# Side-chain replacements in a nanobody against YqjB

Target, the bacterial putative L,D-transpeptidase YqjB: MRFFLCSIFMMISPIWPLGENPLPGDPYVIVNKRTNELAVILDNKVEGVYSVATGKTDDLTPEGEFSVTVKAENPYYRKKNIEGGSPDNPLGARWIGFDAKGTDGRIYGIHGTNREESVGKFVSNGCIRMHNDEVVHLFQTIPVGTRVLITDDNRSFEEIAIEHKALIKKQDIPIE

Starting nanobody, numbered sequentially along its chain: EVQLVESGGGLVQAGGSLRLSCVASGIIISINYMAWYRQPPGNERDWVATIFGGEIVYADSVKGRFTVSRDNAKNTLYLQMNSLEPEDTATYYCWDRKHKIWGQGTLVTVSS

A model of the two together, with the target as the first chain:
């Protein structure tokens, strides 16, 4: 059985051991502290936009570009010994850790919550909180190694994503 | 008004089984985020299991022995309890996250 060779190249995006990260089409996450929103960039488009909670003060949620290094389903909350999956667990349904400030993804992260009403507010100790349903979707969408941009910007997510090479305008895509 | 009513508790010998029901009344269209808790005599409530969308998560103490299921047509959450031990003796509660309500509980007593 013969397969189209060019479709193999376009369908295989080697995100991390080789080359730049991201390239257009790769998963990319943008957190904009100005609006307390998170965008997922995937398949050369803004795939989704979600409300988040960020740090109480501007400096608590570090700005910069980081990589997802750790993912956990129903994370254990070690500080108070709360089992993963308990509604009392403040991390909620998922943990997506990133390497801000040289950490290993176990200190800074995007996670769920046991306080859904807090999403959209500047109330965390530095992590990024999402609604539990939405963080489950994000977790399924982005692999370890996905780049995460945390910024304070008045532009649209599309404009930011283009600047960071996660998205290319459709008119600039080669036609075969 | 939205209410939760647990039932199915009773006295059972160690090693036995019981099935608890939590019937939701009022405007609950589907069971999407609910949990079972238990309160042993003289102790605080302990988490037992959570149903969240298509996912079910169990406390380590009951994993493999307890099973959660739901019937959205009947607005009912179930807790099947197998291989019961005296340490499982408690009042069992269901809890609904959307409405932040508890049922009144059903007592399970496991004798040696």
């Amino acid at each position: 059985m013969r397969f189209f060779l060019c479709s193999i190249f376009m369908m295989i995006s080697p995100i991390w051991p080789l080359g730049e990260n991201p390239l257009p089409g790769d998963p990319y996450v943008i957190v904009n502290k100005r609006t307390n929103e998170l965008a997922v960039i995937l398949d050369n488009k803004v795939e989704g936009v979600y409300s988040v909670a960020t740090g109480k003060t501007d400096d608590l949620t570090p700005e910069g570009e980081f990589s997802v290094t750790v993912k956990a389903e129903n994370p254990y909350y070690r500080k108070k010994n709360i089992e993963g999956g308990s509604p009392d667990n403040p991390l909620g349904a998922r943990w997506i850790g990133f390497d801000a400030k040289g950490t290993d993804g176990r200190i800074y992260g995007i996670h769920g919550t046991n306080r859904e009403e807090s999403v959209g507010k500047f109330v965390s100790n530095g992590c990024i909180r999402m609604h539990n349903d939405e963080v489950v979707h994000l977790f399924q969408t982005i692999p370890v190694g996905t780049r995460v941009l945390i910024t304070d910007d008045n532009r649209s997510f599309e404009e930011i994503a283009i600047e960071h090479k996660a998205l290319i305008k459709k008119q600039d895509i080669p036609i075969e | 008004e939205v209410q939760l009513v647990e039932s199915g508790g009773g006295l059972v010998q160690a090693g036995g089984s019981l099935r608890l029901s939590c019937v939701a009344s009022g405007i609950i269209i589907s069971i999407n985020y609910m949990a079972w808790y238990r309160q042993p005599p003289g102790n605080e409530r302990d988490w037992v299991a959570t149903i969240f969308g298509g996912e079910i998560v169990y406390a380590d103490s009951v994993k493999g022995r307890f099973t959660v299921s739901r019937d959205n047509a009947k607005n009912t959450l179930y807790l099947q309890m197998n291989s019961l031990e005296p340490e499982d003796t408690a009042t069992y509660y269901c809890w609904d996250r959307k409405h932040k309500i508890w049922g009144q509980g059903t007592l399970v007593t496991v004798s040696s």

All structures and outcomes described here were predicted by computation, and none was measured in an experiment.

Variant 1. Once Lys100Tyr was made in CDR3, the binder was predicted to grip the target more tightly than the starting design did. Lys100 had only grazed target Glu117, whereas the tyrosine hydrogen-bonded to it, and binder Tyr37 gained a hydrogen bond to target Asp88. A hydroxyl on a rigid ring may have met the carboxylate more steadily than a flexible lysine could. This variant became the parent, the best design so far and the basis for further replacements.

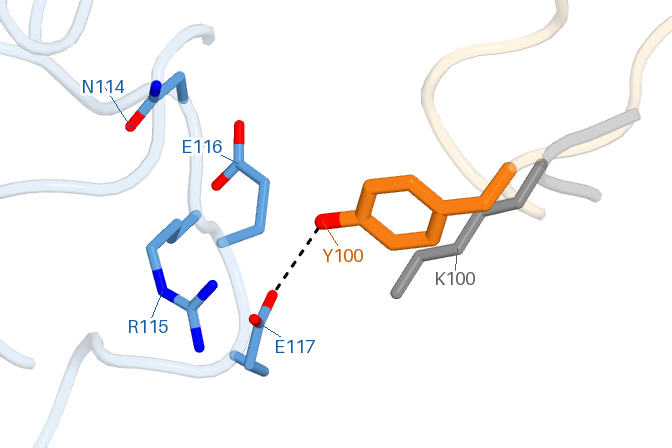
Lys100Tyr with target Asn114, Arg115, Glu116 and Glu117, showing the old side chain in gray, the new one in orange and target residues in blue. These views use one predicted model apiece and draw its polar contacts as dashes; a bond that most other predictions lack is treated as absent in the text.

Variant 2. The binder was altered by Gly54Arg in CDR2, and its predicted grip stayed about as it was. Neither residue made a lasting contact with the target, so the added charge apparently found no partner. The hydrogen bond from binder Tyr37 to target Asp88 disappeared without evident cost. The parent was kept.

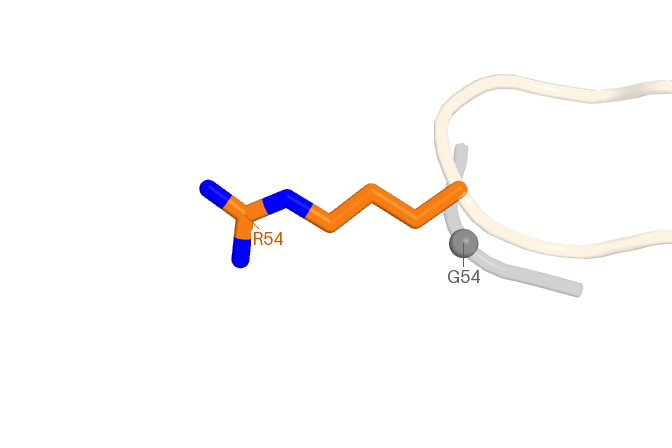
Gly54Arg, with no target residue near enough to be drawn.

Variant 3. Predicted affinity after Trp95Tyr in CDR3 stood below that of the parent. Trp95 had rested against target Pro87, which the tyrosine hardly reached. Proline rings pack well against aromatic faces, and the smaller ring probably covered this one less fully. Trp95 was retained.

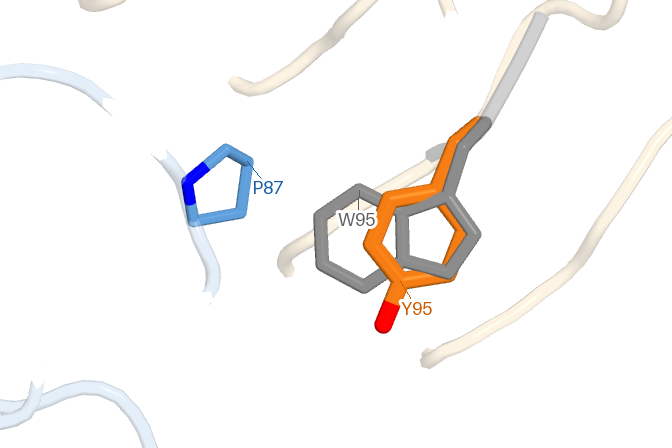
Trp95Tyr with target Pro87.

Variant 4. In terms of predicted binding, His99Arg in CDR3 was a step backward from the parent. Neither side chain engaged the target steadily, but binder Ala35 lost its packing against target Pro87. That suggested a shift in how the binder sat, although the contacts at position 99 offered no explanation. The replacement was dropped.

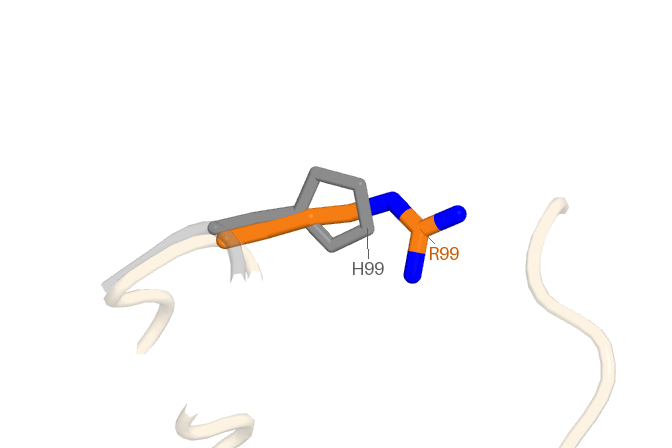
His99Arg, with no target residue close enough to show.

Variant 5. Introducing Val57Ser in CDR2 brought a steep decline in predicted binding. Val57 had lain against Gly85 in a target loop, and with serine the binder could not be placed reliably. Glycine leaves its backbone open to close packing, which a small polar side chain probably supplied less well than branched, nonpolar valine. Val57 stayed.

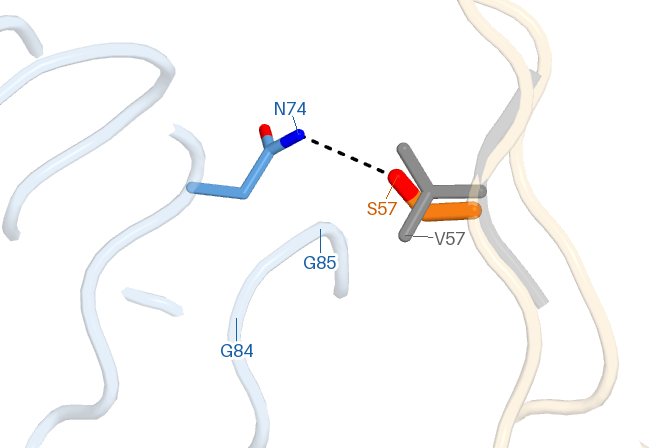
Val57Ser with target Asn74, Gly84 and Gly85.

Variant 6. Once Ala35Tyr was made in CDR1, the binder was predicted to hold the target far more loosely than the parent did. The alanine methyl had sat against target Pro87, and the variant yielded no trustworthy arrangement of the complex. With binder Tyr37, Trp47 and Trp95 already around that proline, there was probably no room for another ring. The parent was unchanged.

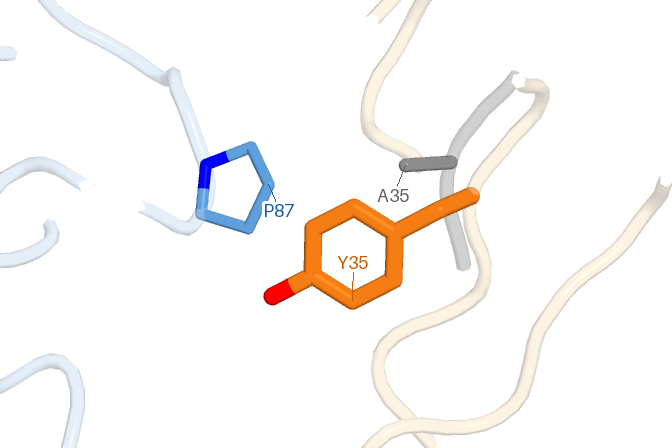
Ala35Tyr with target Pro87.

Variant 7. The binder was altered by Glu55Lys and Tyr58Asn, both in CDR2, and its predicted grip was greatly loosened. Glu55 had formed a salt bridge with target Arg94, despite lying near the target's negatively charged Glu73, while Tyr58 had no stable contact. The variant's position on the target was uncertain. Turning attraction to Arg94 into repulsion was a plausible cause, but the two replacements could not be judged separately. Neither was kept.

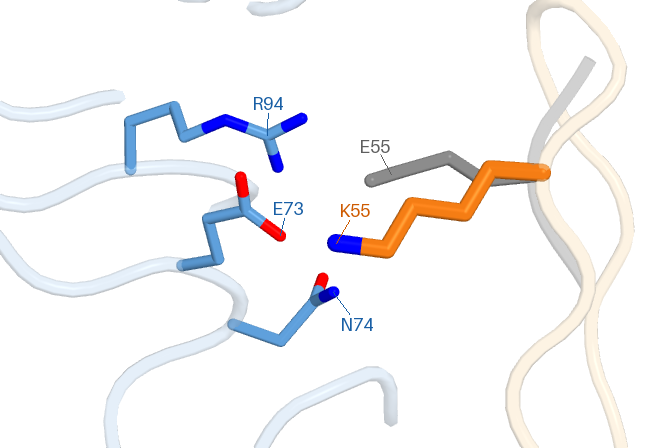
Glu55Lys with target Glu73, Asn74 and Arg94, the variant overlaid on the parent's pose.

Variant 8. Computed affinity after Arg97Tyr in CDR3 stood above that of the parent. Arg97 had leaned on target Asn114 and hydrogen-bonded to the backbone of target Thr113 and Asn114. Tyrosine instead packed against target Pro87. The arginine's hydrogen bonds may not have repaid the cost of confining a long, charged side chain. This variant became the parent, carrying Tyr97 and Tyr100.

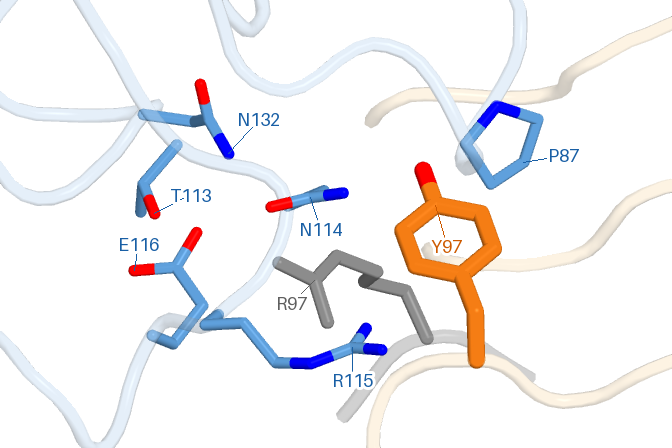
Arg97Tyr with target Pro87, Thr113, Asn114 and Glu116.

Variant 9. In terms of predicted binding, Phe52Leu in CDR2 together with Tyr100Lys in CDR3 was an improvement over the parent. Phe52 had packed against target Ala93, Asn132, Asp133 and Val136; leucine only brushed this patch, while binder Tyr33 gained packing against Asn132. The restored Lys100 gave up the hydrogen bond to target Glu117 and skimmed target Asn114. Since tyrosine had earlier been favored at position 100, leucine was the likelier source of the gain, perhaps by making room for Tyr33, but it was not tested alone. Both replacements passed into the new parent.

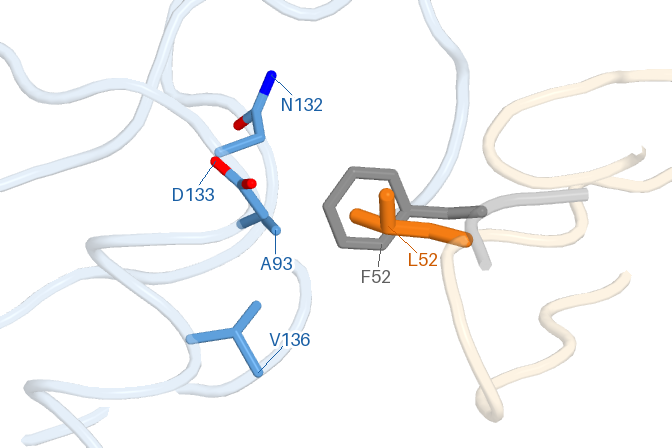
Phe52Leu with target Ala93, Asn132, Asp133 and Val136.

Variant 10. Introducing Leu52Arg produced a large decline in predicted binding. Where leucine had made only light contact, arginine packed against target Ala93 and hydrogen-bonded to target Asn74, but it also put a positive charge beside target Arg94. Binder Tyr33 lost its packing with target Asn132, and binder Tyr97 lost a hydrogen bond it had by then formed with target Glu116. Repulsion and these losses probably outweighed the new contacts, and Leu52 remained.

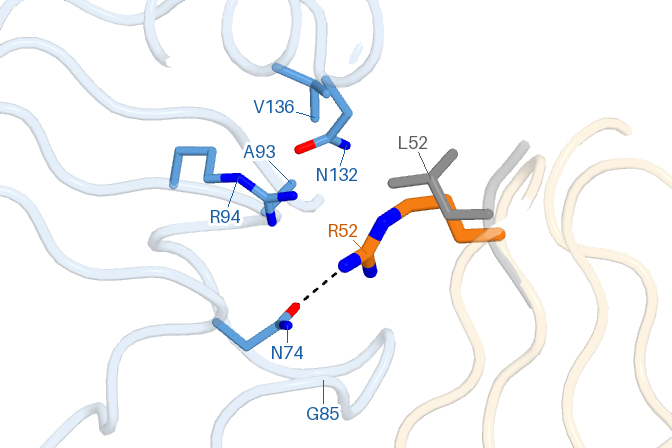
Leu52Arg with target Asn74, Ala93, Arg94 and Asn132.

Variant 11. Once Tyr33Glu in CDR1 and Val57Met in CDR2 were made, the binder was expected to grip far more loosely than the parent. Tyr33 had packed against target Asn132 and Val57 against target Gly85, and no dependable pose emerged for the variant. Glutamate may have been repelled by target Asp133, or methionine may have fitted poorly against the loop, but neither effect was isolated. Both replacements were discarded.

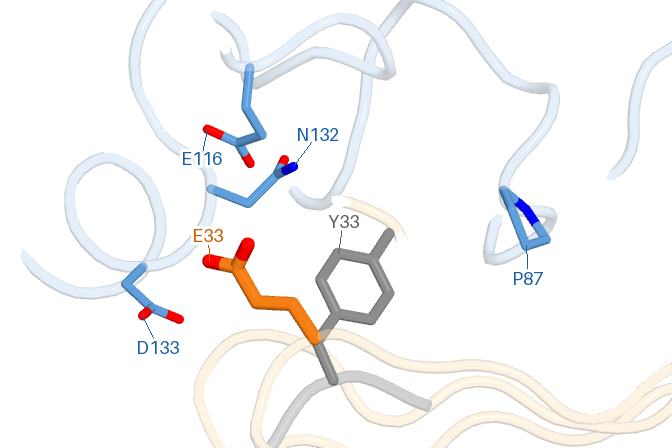
Tyr33Glu with target Pro87, Glu116, Asn132 and Asp133.

Variant 12. The binder was altered by Glu55Met, and its modelled grip was thereby loosened. Glutamate's salt bridge to target Arg94 and hydrogen bond to target Asn74 gave way to faint contacts with those residues and Ala93. Binder Leu52 took over from Tyr33 against target Asn132. Binder Tyr97 traded hydrogen bonds with the target's Thr113 backbone and Glu116 side chain for bonds to the backbone of Asn114 and Glu116. The glutamate's polar partners seemed to be worth more than relief from the like charge of target Glu73, and Glu55 was kept.

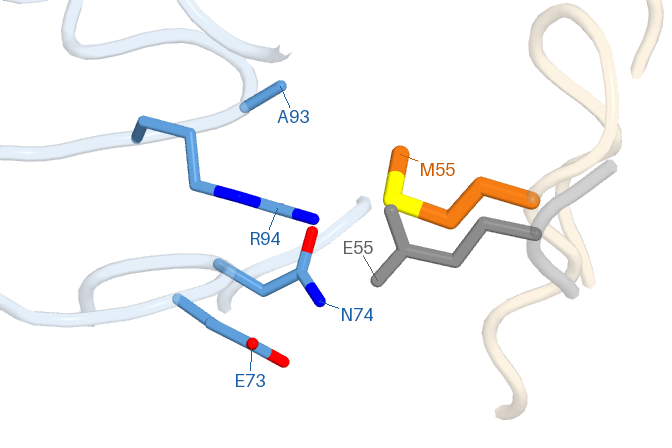
Glu55Met with target Glu73, Asn74, Ala93 and Arg94.

Variant 13. Predicted affinity after Glu55Ser and Lys100Thr stood far below that of the parent. No convincing complex was obtained, so new contacts could not be assessed. Lys100 had only grazed target Asn114, whereas serine lacked the reach and charge with which Glu55 had engaged target Arg94. Suspicion therefore fell on position 55, though threonine could have contributed. The parent was retained.

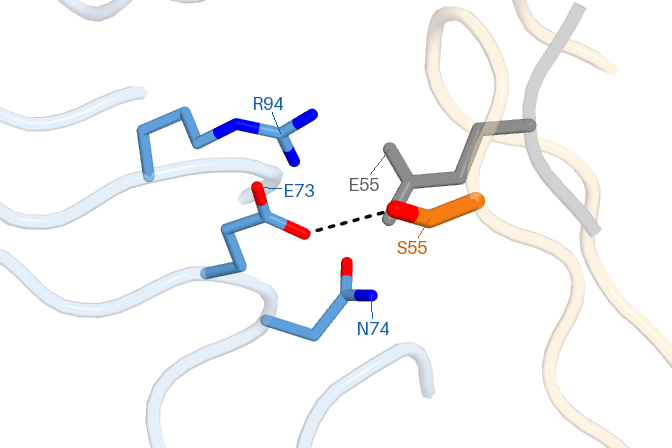
Glu55Ser with target Glu73, Asn74 and Arg94.

Variant 14. In terms of computed binding, Thr50Val with Glu55Leu, both in CDR2, was a long step backward from the parent. The binder's placement was again unresolved. Valine resembles threonine in shape but lacks its hydroxyl, the likely source of Thr50's hydrogen bond to the backbone of target Gly85. Leucine could not reproduce the polar bonds to target Asn74 and Arg94. Either loss or both could have been responsible, and the pair was rejected.

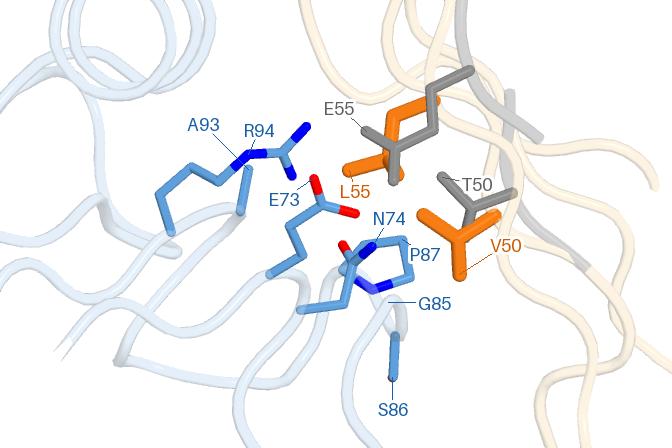
Glu55Leu and Thr50Val with target Asn74, Gly85, Pro87 and Arg94, the variant overlaid on the parent's pose.

Variant 15. Introducing Tyr97Asn in CDR3 gave an improvement in predicted binding. In the parent, Tyr97 had packed against target Pro87 and Glu116 and hydrogen-bonded to Glu116 and the backbone of target Thr113. Asparagine made only glancing contact with Pro87 and Glu116, so the contacts did not explain the gain. The replacement was carried forward.

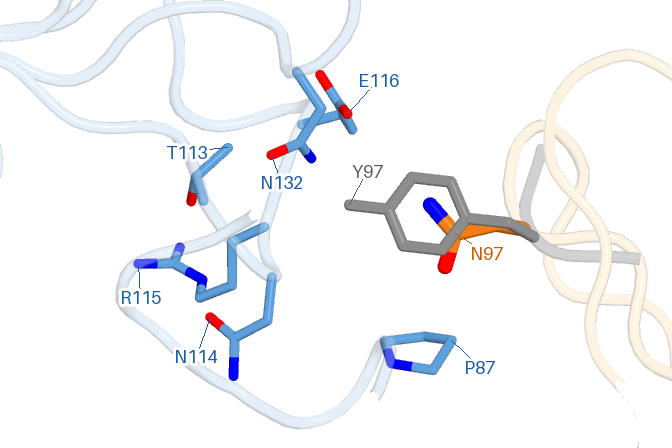
Tyr97Asn with target Pro87, Thr113, Asn114 and Glu116.

The best design overall was variant 15: EVQLVESGGGLVQAGGSLRLSCVASGIIISINYMAWYRQPPGNERDWVATILGGEIVYADSVKGRFTVSRDNAKNTLYLQMNSLEPEDTATYYCWDNKHKIWGQGTLVTVSS

It was predicted to bind far better than the starting nanobody, with a confidently modelled interface. Because position 100 had returned to lysine, it differed from the start only by Phe52Leu and Arg97Asn.

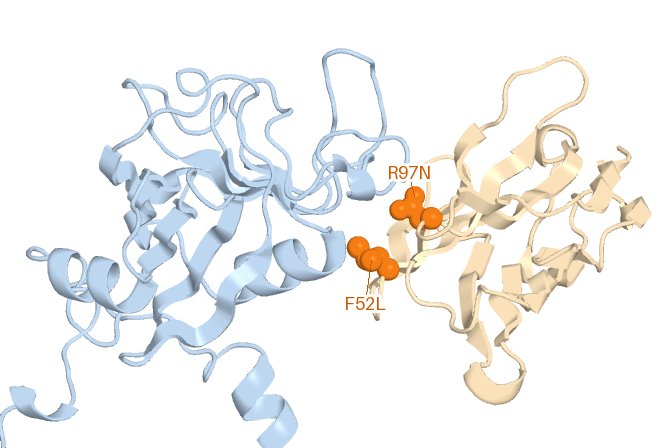
The whole final complex, with the target in pale blue, the binder in pale orange and the changed side chains, Leu52 and Asn97, as orange spheres.

The predictions favored a binder that fitted closely around the target loop from Glu83 to Asp88. Target Pro87 was best served by a small Ala35 and a broad Trp95, alongside the binder's framework residues Tyr37 and Trp47, which were never varied. At target Gly85, binder Val57 supplied nonpolar packing and Thr50 a hydrogen bond to the backbone. Beside this loop, target Arg94 and Asn74 called for the carboxylate of binder Glu55, and every variant lacking it fared worse.

At binder positions 52 and 97, the predictions favored smaller, uncharged leucine and asparagine, even though they touched the target less. Tyrosine at position 100 helped in one setting but was not needed in the best design. The changes to avoid in the binder were bulk at 35, a smaller ring at 95, a small polar residue at 57, loss of the negative charge at 55, and arginine at 99 or at 52, where it approached target Arg94.